# Nanobody mutations against a UPF0033 domain-containing protein

The target is a UPF0033 domain-containing protein, or possibly one domain of it.

Target sequence: MAERQKIDARGAFCPGPLMELIAALKLASIGDEVDVWSSDKGSASDIPAWCAKVGHSVVETSEHDGYWSVVVRKAK

Starting nanobody (VHH): QVQLQESGGGLVQAGDSLRLSCAASGRTFSIKAIGWFRQAPGKEREFVAGIYLDFDSLHYADFVKGRFTISRDNVKNTVYLQMNSLKPEDTAVYYCAANLRYYFSNNRSRISYWGQGTQVTVSS

The site runs from a strand (I7 and D8), through a loop (A9 to P15) that presents F13, to a helix bearing G16, M19, E20, I22, A23 and K26. The nanobody's CDR3 spans all three elements, its CDR2 covers target P15 and part of the helix, and its framework residue F47 rests against target F13. Numbering is sequential along each chain and follows no antibody scheme.

All structures are predicted, and each mutation's effect is likewise computed rather than measured. Each variant is made from, and compared with, the best design so far, called the baseline. Mutations are always in the nanobody.

## Y103→G

Y103 in CDR3 lies against target A12, G16 and E20, where the loop meets the helix. With glycine in its place, the modelled interaction gets much weaker. No reliable pose emerges, which suggests that the ring helps seat CDR3 at this junction. The starting design remains the baseline.

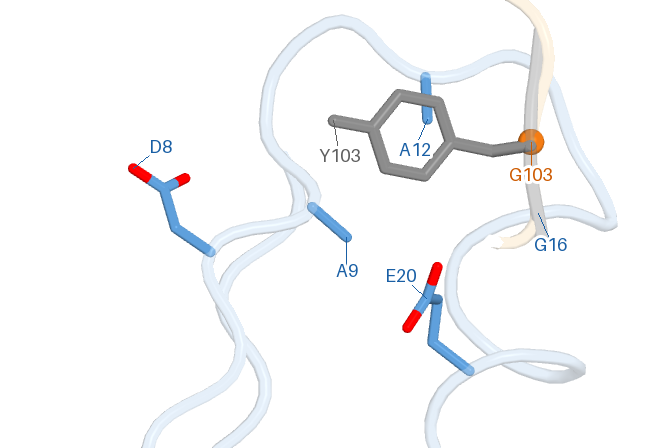
Y103→G beside target A12, G16 and E20, with the old side chain in gray, the new residue in orange and target residues in blue. These views use one predicted model apiece and draw its polar contacts as dashes; some don't hold up in repeat predictions, and the text doesn't count them.

## F104→S

F104 in CDR3 both packs against target F13 and shares a backbone-to-backbone hydrogen bond with it. The serine variant is expected to be a far weaker binder, and its placement is uncertain. Serine has the same backbone groups, so the missing ring is the likelier cause. F104 stays.

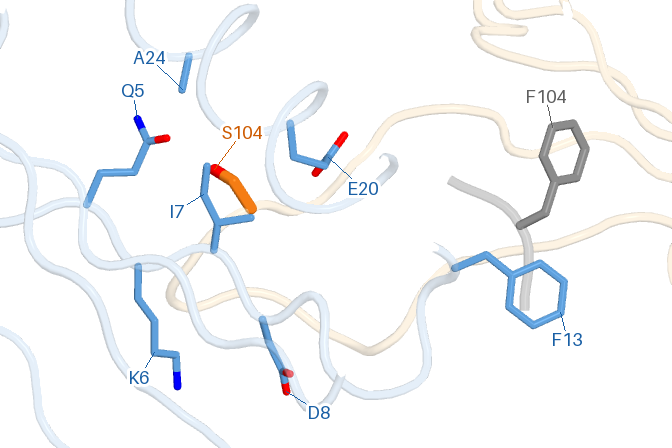
F104→S, overlaid on the baseline pose, with target residues including D8, F13 and E20.

## Y103→N + S105→Q

Two amides replace Y103, which touches target A12, G16 and E20, and S105, which hydrogen-bonds to the backbone of target G11. The modelled interaction weakens sharply, leaving no dependable pose, and neither mutation is kept. Lost aromatic packing and crowding at the loop are both plausible, but this variant cannot separate them.

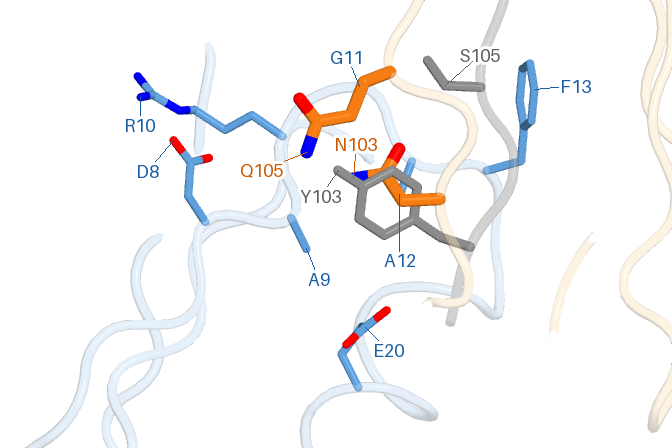
Y103→N + S105→Q with the target stretch from D8 to F13 and target E20.

## R101→L + S109→D

R101 in CDR3 lies along target E20, forms a salt bridge with it and hydrogen-bonds to the backbone of target D8. S109 has no consistent partner. Mutating both gives a much weaker predicted binder with no settled position, so the pair is dropped. Leucine cannot make arginine's polar bonds, and the shift toward negative charge may suit this acidic patch poorly, though each mutation's share is unknown.

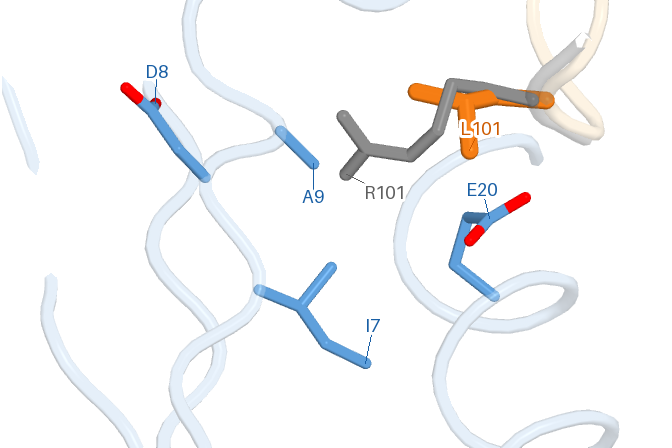
R101→L with target I7, D8, A9 and E20.

## N106→G

N106 in CDR3 sits against target F13, as do nanobody F47 and F104. Removing its side chain makes the modelled interaction far weaker. The pose becomes unreliable, perhaps because glycine both uncovers F13 and loosens CDR3. The baseline is unchanged.

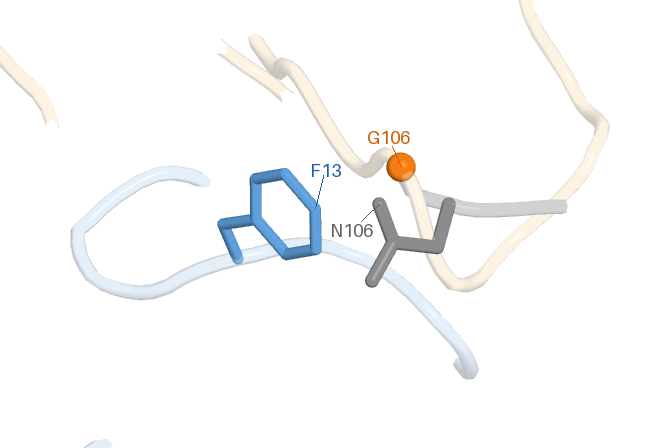
N106→G, superimposed on the baseline pose, beside target F13.

## N106→L

Here the asparagine that touches target F13 becomes leucine, similar in size but nonpolar. A much weaker binder is expected, and the variant cannot be placed with confidence. Taken with the glycine result, this suggests that asparagine's flat, polar amide matters, possibly for the shape of CDR3. N106 is retained.

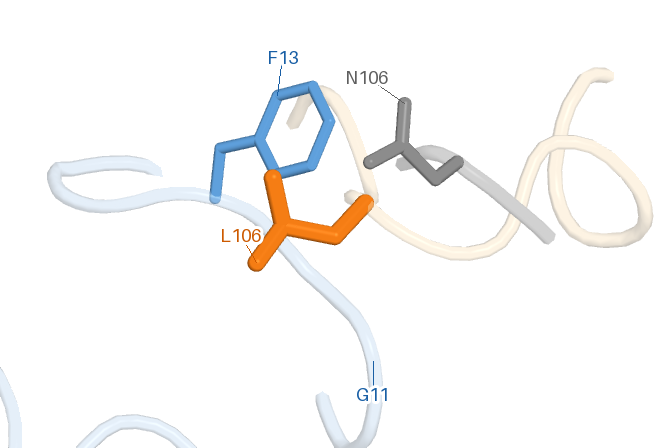
N106→L, laid onto the baseline pose, with target G11 and F13.

## S105→K

Lysine replaces the serine that hydrogen-bonds to the backbone of target G11. The modelled interaction gets much weaker, and serine stays. There is no trustworthy pose to inspect, but a long, charged side chain probably fits badly where a short hydroxyl reaches the target loop.

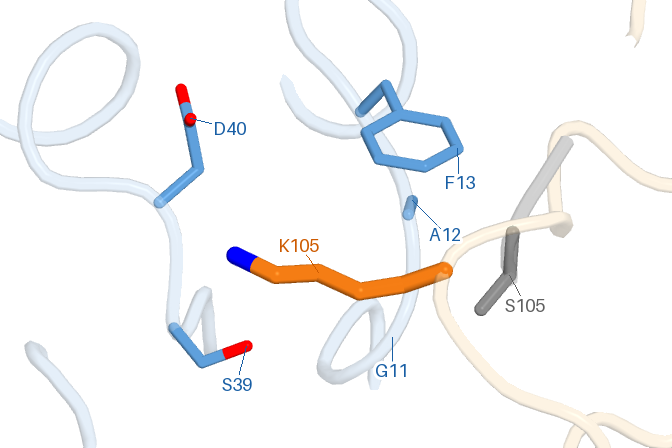
S105→K with target G11, A12, F13, S39 and D40.

## Y103→F

This mutation removes only the hydroxyl from the ring that meets target A12, G16 and E20. The variant is expected to be a stronger binder and becomes the baseline. F103 keeps those contacts and adds target A9. A surface made largely of alanine and glycine may favor a wholly nonpolar ring, which has no hydroxyl to strip of water.

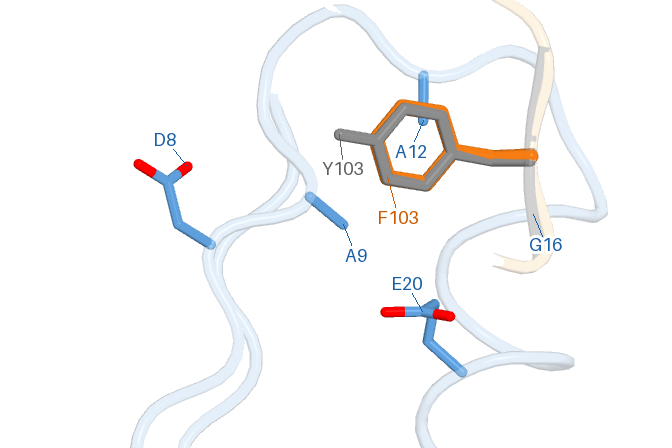
Y103→F among target D8, A9, A12, G16 and E20.

## Y52→G

Y52 in CDR2 covers target P15 and M19. Cutting it back to glycine greatly weakens the modelled interaction, and no convincing pose remains. Proline and methionine are both good partners for aromatic rings, so the loss of that packing is a likely explanation. Y52 is kept.

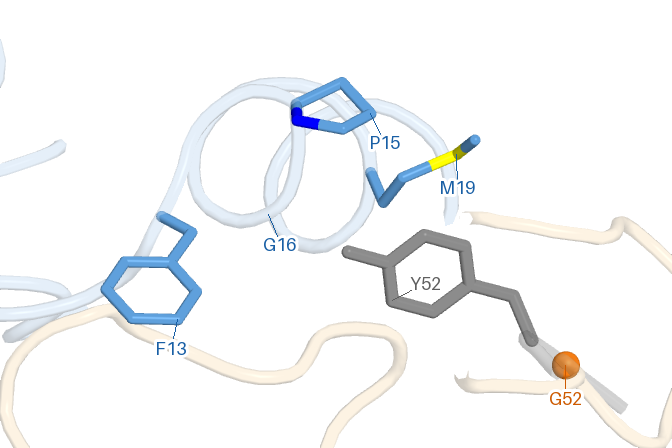
Y52→G, overlaid on the baseline pose, with target F13, P15, G16 and M19.

## F55→H + S105→T

In the baseline, F55 of CDR2 touches target M19 and I22, while S105 bonds to the backbone of target G11. This pair yields a weaker predicted binder and is not carried forward. T105 preserves the hydrogen bond, but H55 reaches only M19. Elsewhere, nanobody H59 loses target P15, and F103 loses target A9. Histidine may be too polar for the helix face, or threonine's extra methyl may shift the fit.

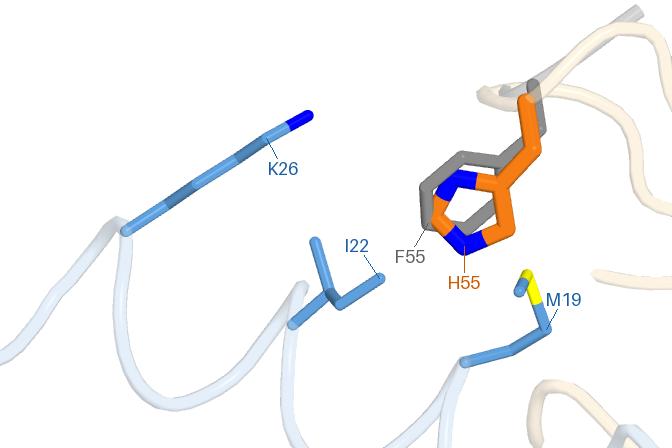
F55→H beside target M19, I22 and K26.

## Y102→F + R110→L

Y102 in CDR3 packs against target M19, E20 and A23, and its backbone hydrogen-bonds to E20. R110, also in CDR3, bonds to the backbone of target D8 and R10 in this baseline. With both mutated, the modelled interaction gets stronger, and the pair joins the baseline.

F102 keeps the tyrosine's contacts, L110 trades the hydrogen bonds for packing against target G11, and F103 no longer reaches target A9. Exposed hydrogen bonds compete with water and may be cheap to give up, but this variant alone cannot assign the gain.

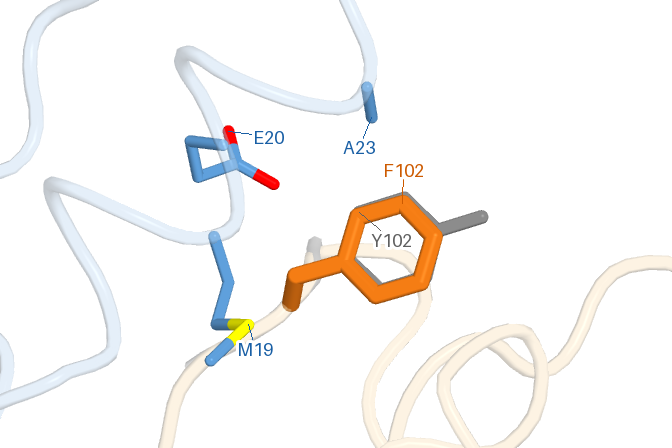
Y102→F against target M19, E20 and A23.

## F102→Y

Restoring the hydroxyl to F102, which rests on target M19, E20 and A23, leaves the modelled interaction about the same. The contacts are also unchanged, so the hydroxyl seems to matter little. Because L110 is still present, the result points to R110→L as the source of the preceding gain. The baseline keeps F102.

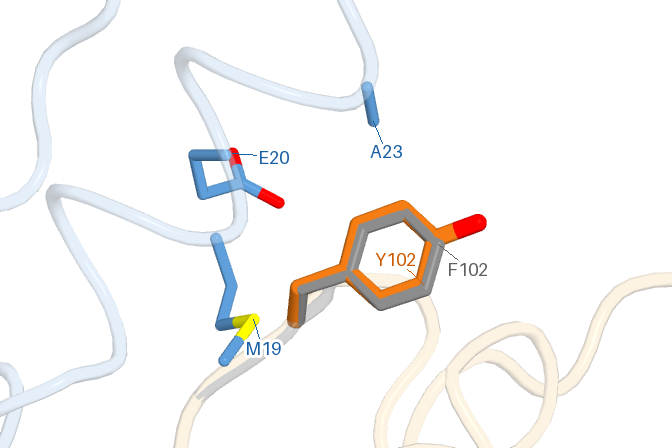
F102→Y with target M19, E20 and A23.

## F104→I

Isoleucine replaces F104, the residue that meets target F13 through both packing and a backbone hydrogen bond. The variant is expected to bind much more weakly and is set aside.

I104 retains both interactions, but the surrounding interface shifts. Nanobody Y52 gains contacts with target F13 and G16, and H59 with F13, while F55, F102 and F103 lose target I22, A23 and G16, respectively. As with serine, the missing ring appears to matter, perhaps because it orients the nanobody against the helix.

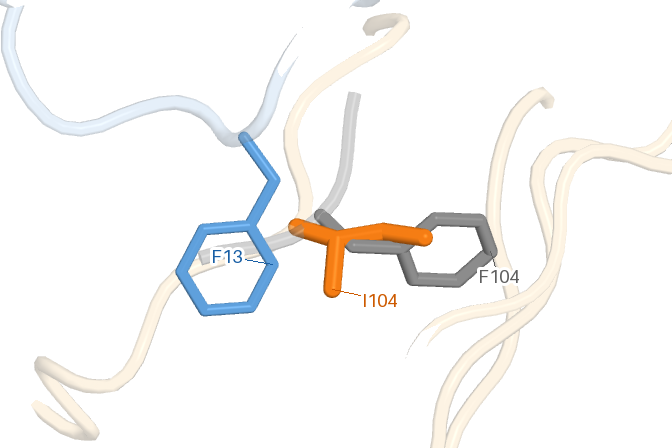
F104→I next to target F13.

## S57→Y

S57 in CDR2 only grazes target M19. Tyrosine here strengthens the modelled interaction, making this variant the new baseline. Y57 lies against both target P15 and M19, the patch that Y52 also covers. The larger side chain probably buries nonpolar surface that serine leaves open.

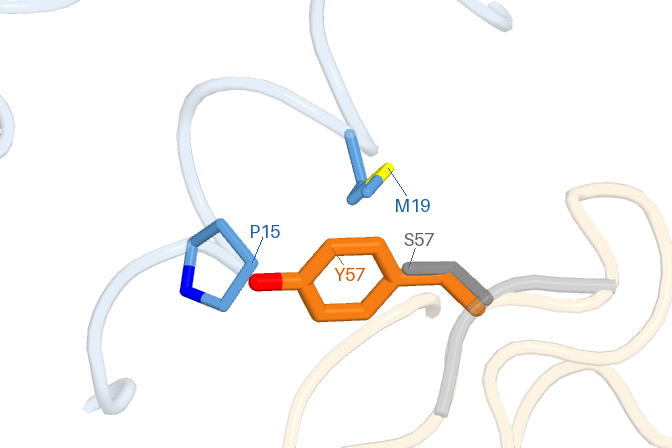
S57→Y with target P15 and M19.

## Y57→N + F103→L

This variant replaces two rings: Y57, on target P15 and M19, and F103, on target A12, G16 and E20. The modelled interaction becomes far weaker, so both rings stay.

N57 touches only P15, and L103 contacts A9 and E20 while leaving A12 and G16. Nanobody Y52 moves from target M19 to F13 and G16, F55 loses target I22, and R101 loses its bond to target D8. The smaller side chains seem to let the interface slip, although neither can be blamed alone.

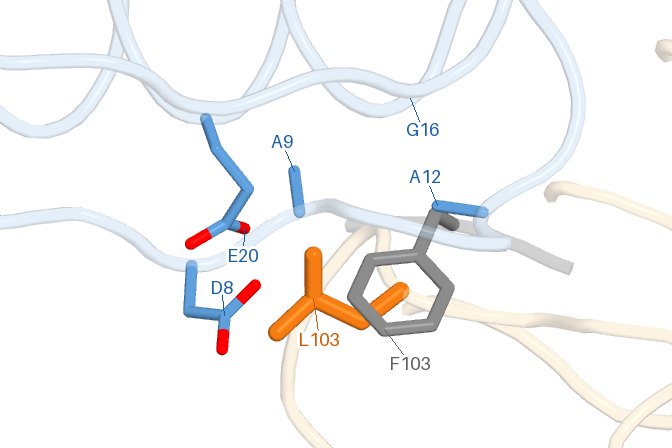
F103→L among target D8, A9, A12, G16 and E20.

## F103→K

Lysine brings a positive charge to the position where F103 touches target A12, G16 and E20. The result is a much weaker predicted binder, and F103 remains. K103 contacts only A12 and forms no salt bridge with E20, while nanobody Y52 picks up target G16. This junction apparently needs a broad ring more than a complementary charge.

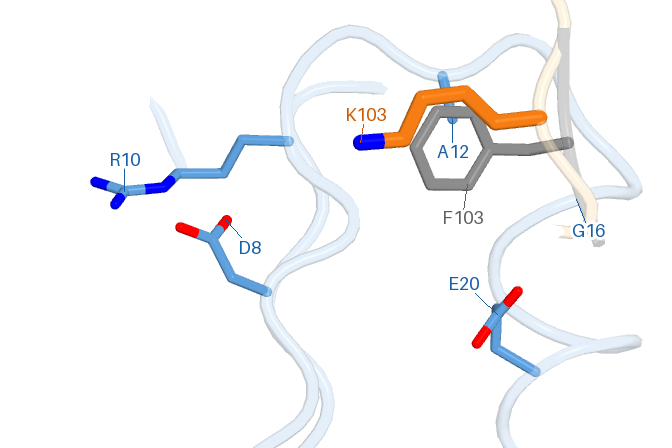
F103→K with target D8, R10, A12, G16 and E20.

## Y57→F

Y57, lying over target P15 and M19, loses its hydroxyl. Predicted binding is essentially unchanged, and the baseline keeps tyrosine. F57 touches the same residues, which suggests that the ring supplies the benefit at this position.

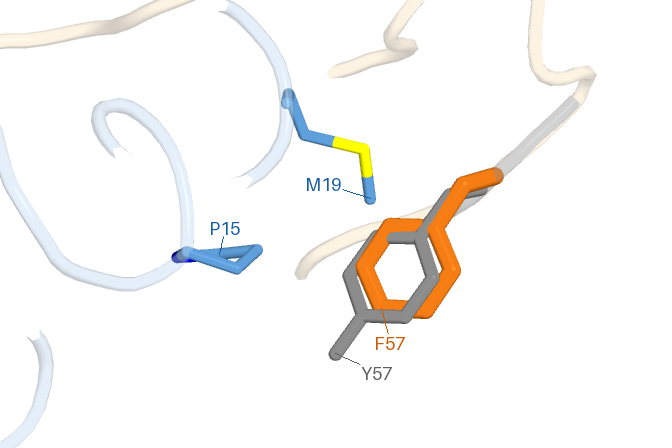
Y57→F beside target P15 and M19.

## Y52→F + F55→P

Both mutations fall in CDR2, where Y52 covers target P15 and M19, and F55 covers target M19 and I22. The modelled interaction gets weaker, and neither is adopted. F52 keeps the tyrosine's contacts, whereas P55 leaves M19 and I22 and merely brushes target K26. Nanobody H59 gains a hydrogen bond to the backbone of target C14. Proline is the likelier cause, since it removes packing and constrains the loop, but no variant isolates it.

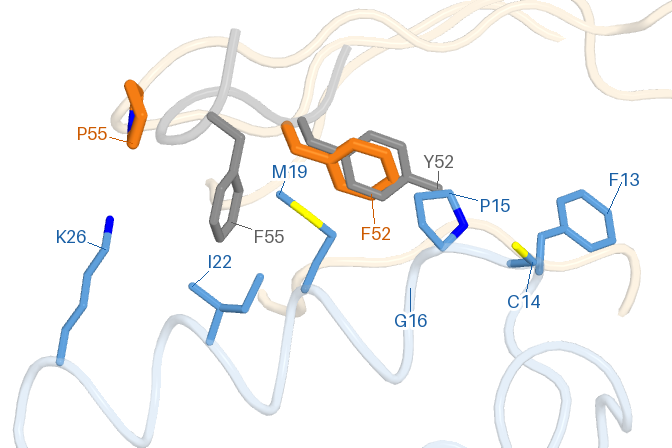
Y52→F + F55→P with target residues including C14, P15, M19, I22 and K26.

## The final design: S57→Y + Y102→F + Y103→F + R110→L

The best design overall is expected to be a much stronger binder than the starting nanobody, and its interface is predicted with confidence.

Final sequence: QVQLQESGGGLVQAGDSLRLSCAASGRTFSIKAIGWFRQAPGKEREFVAGIYLDFDYLHYADFVKGRFTISRDNVKNTVYLQMNSLKPEDTAVYYCAANLRFFFSNNRSLISYWGQGTQVTVSS

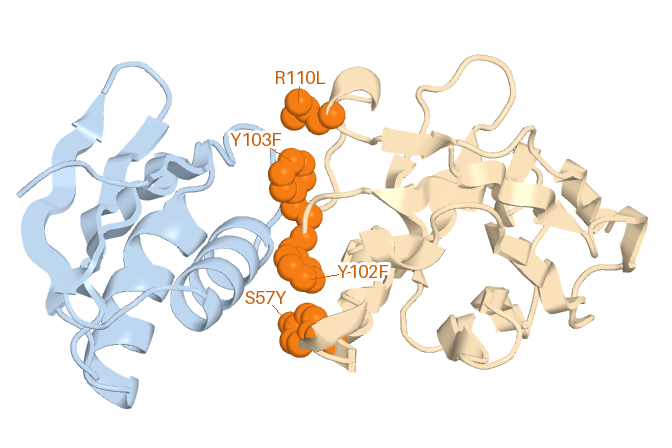
The whole final complex, with the target in pale blue, the nanobody in pale orange and side chains that differ from the start as orange spheres.

## What this target wants from a binder

The predictions favor aromatic cover along the target's loop and helix. Nanobody Y52, F55 and Y57 share the nonpolar patch of target P15, M19 and I22, while F102 lies over target M19, E20 and A23. Tyrosine and phenylalanine serve about equally at positions 57 and 102. Position 103, facing target A12, G16 and E20, does best with phenylalanine. Target F13 is surrounded by nanobody F47, F104 and N106, and neither tested alternative at 104 or 106 comes close to the original.

The favored designs also keep a few polar contacts: R101 pairs with target E20 and the D8 backbone, and the small S105 bonds to the target G11 backbone. At position 110, leucine against G11 appears preferable to arginine.

The predictions argue against glycine at 52, 103 or 106, lysine at 103 or 105, and leucine at 106. Hydrophobicity alone does not replace the ring at 104. Replacing F55 or R101 also looks risky, although that evidence comes only from paired mutations.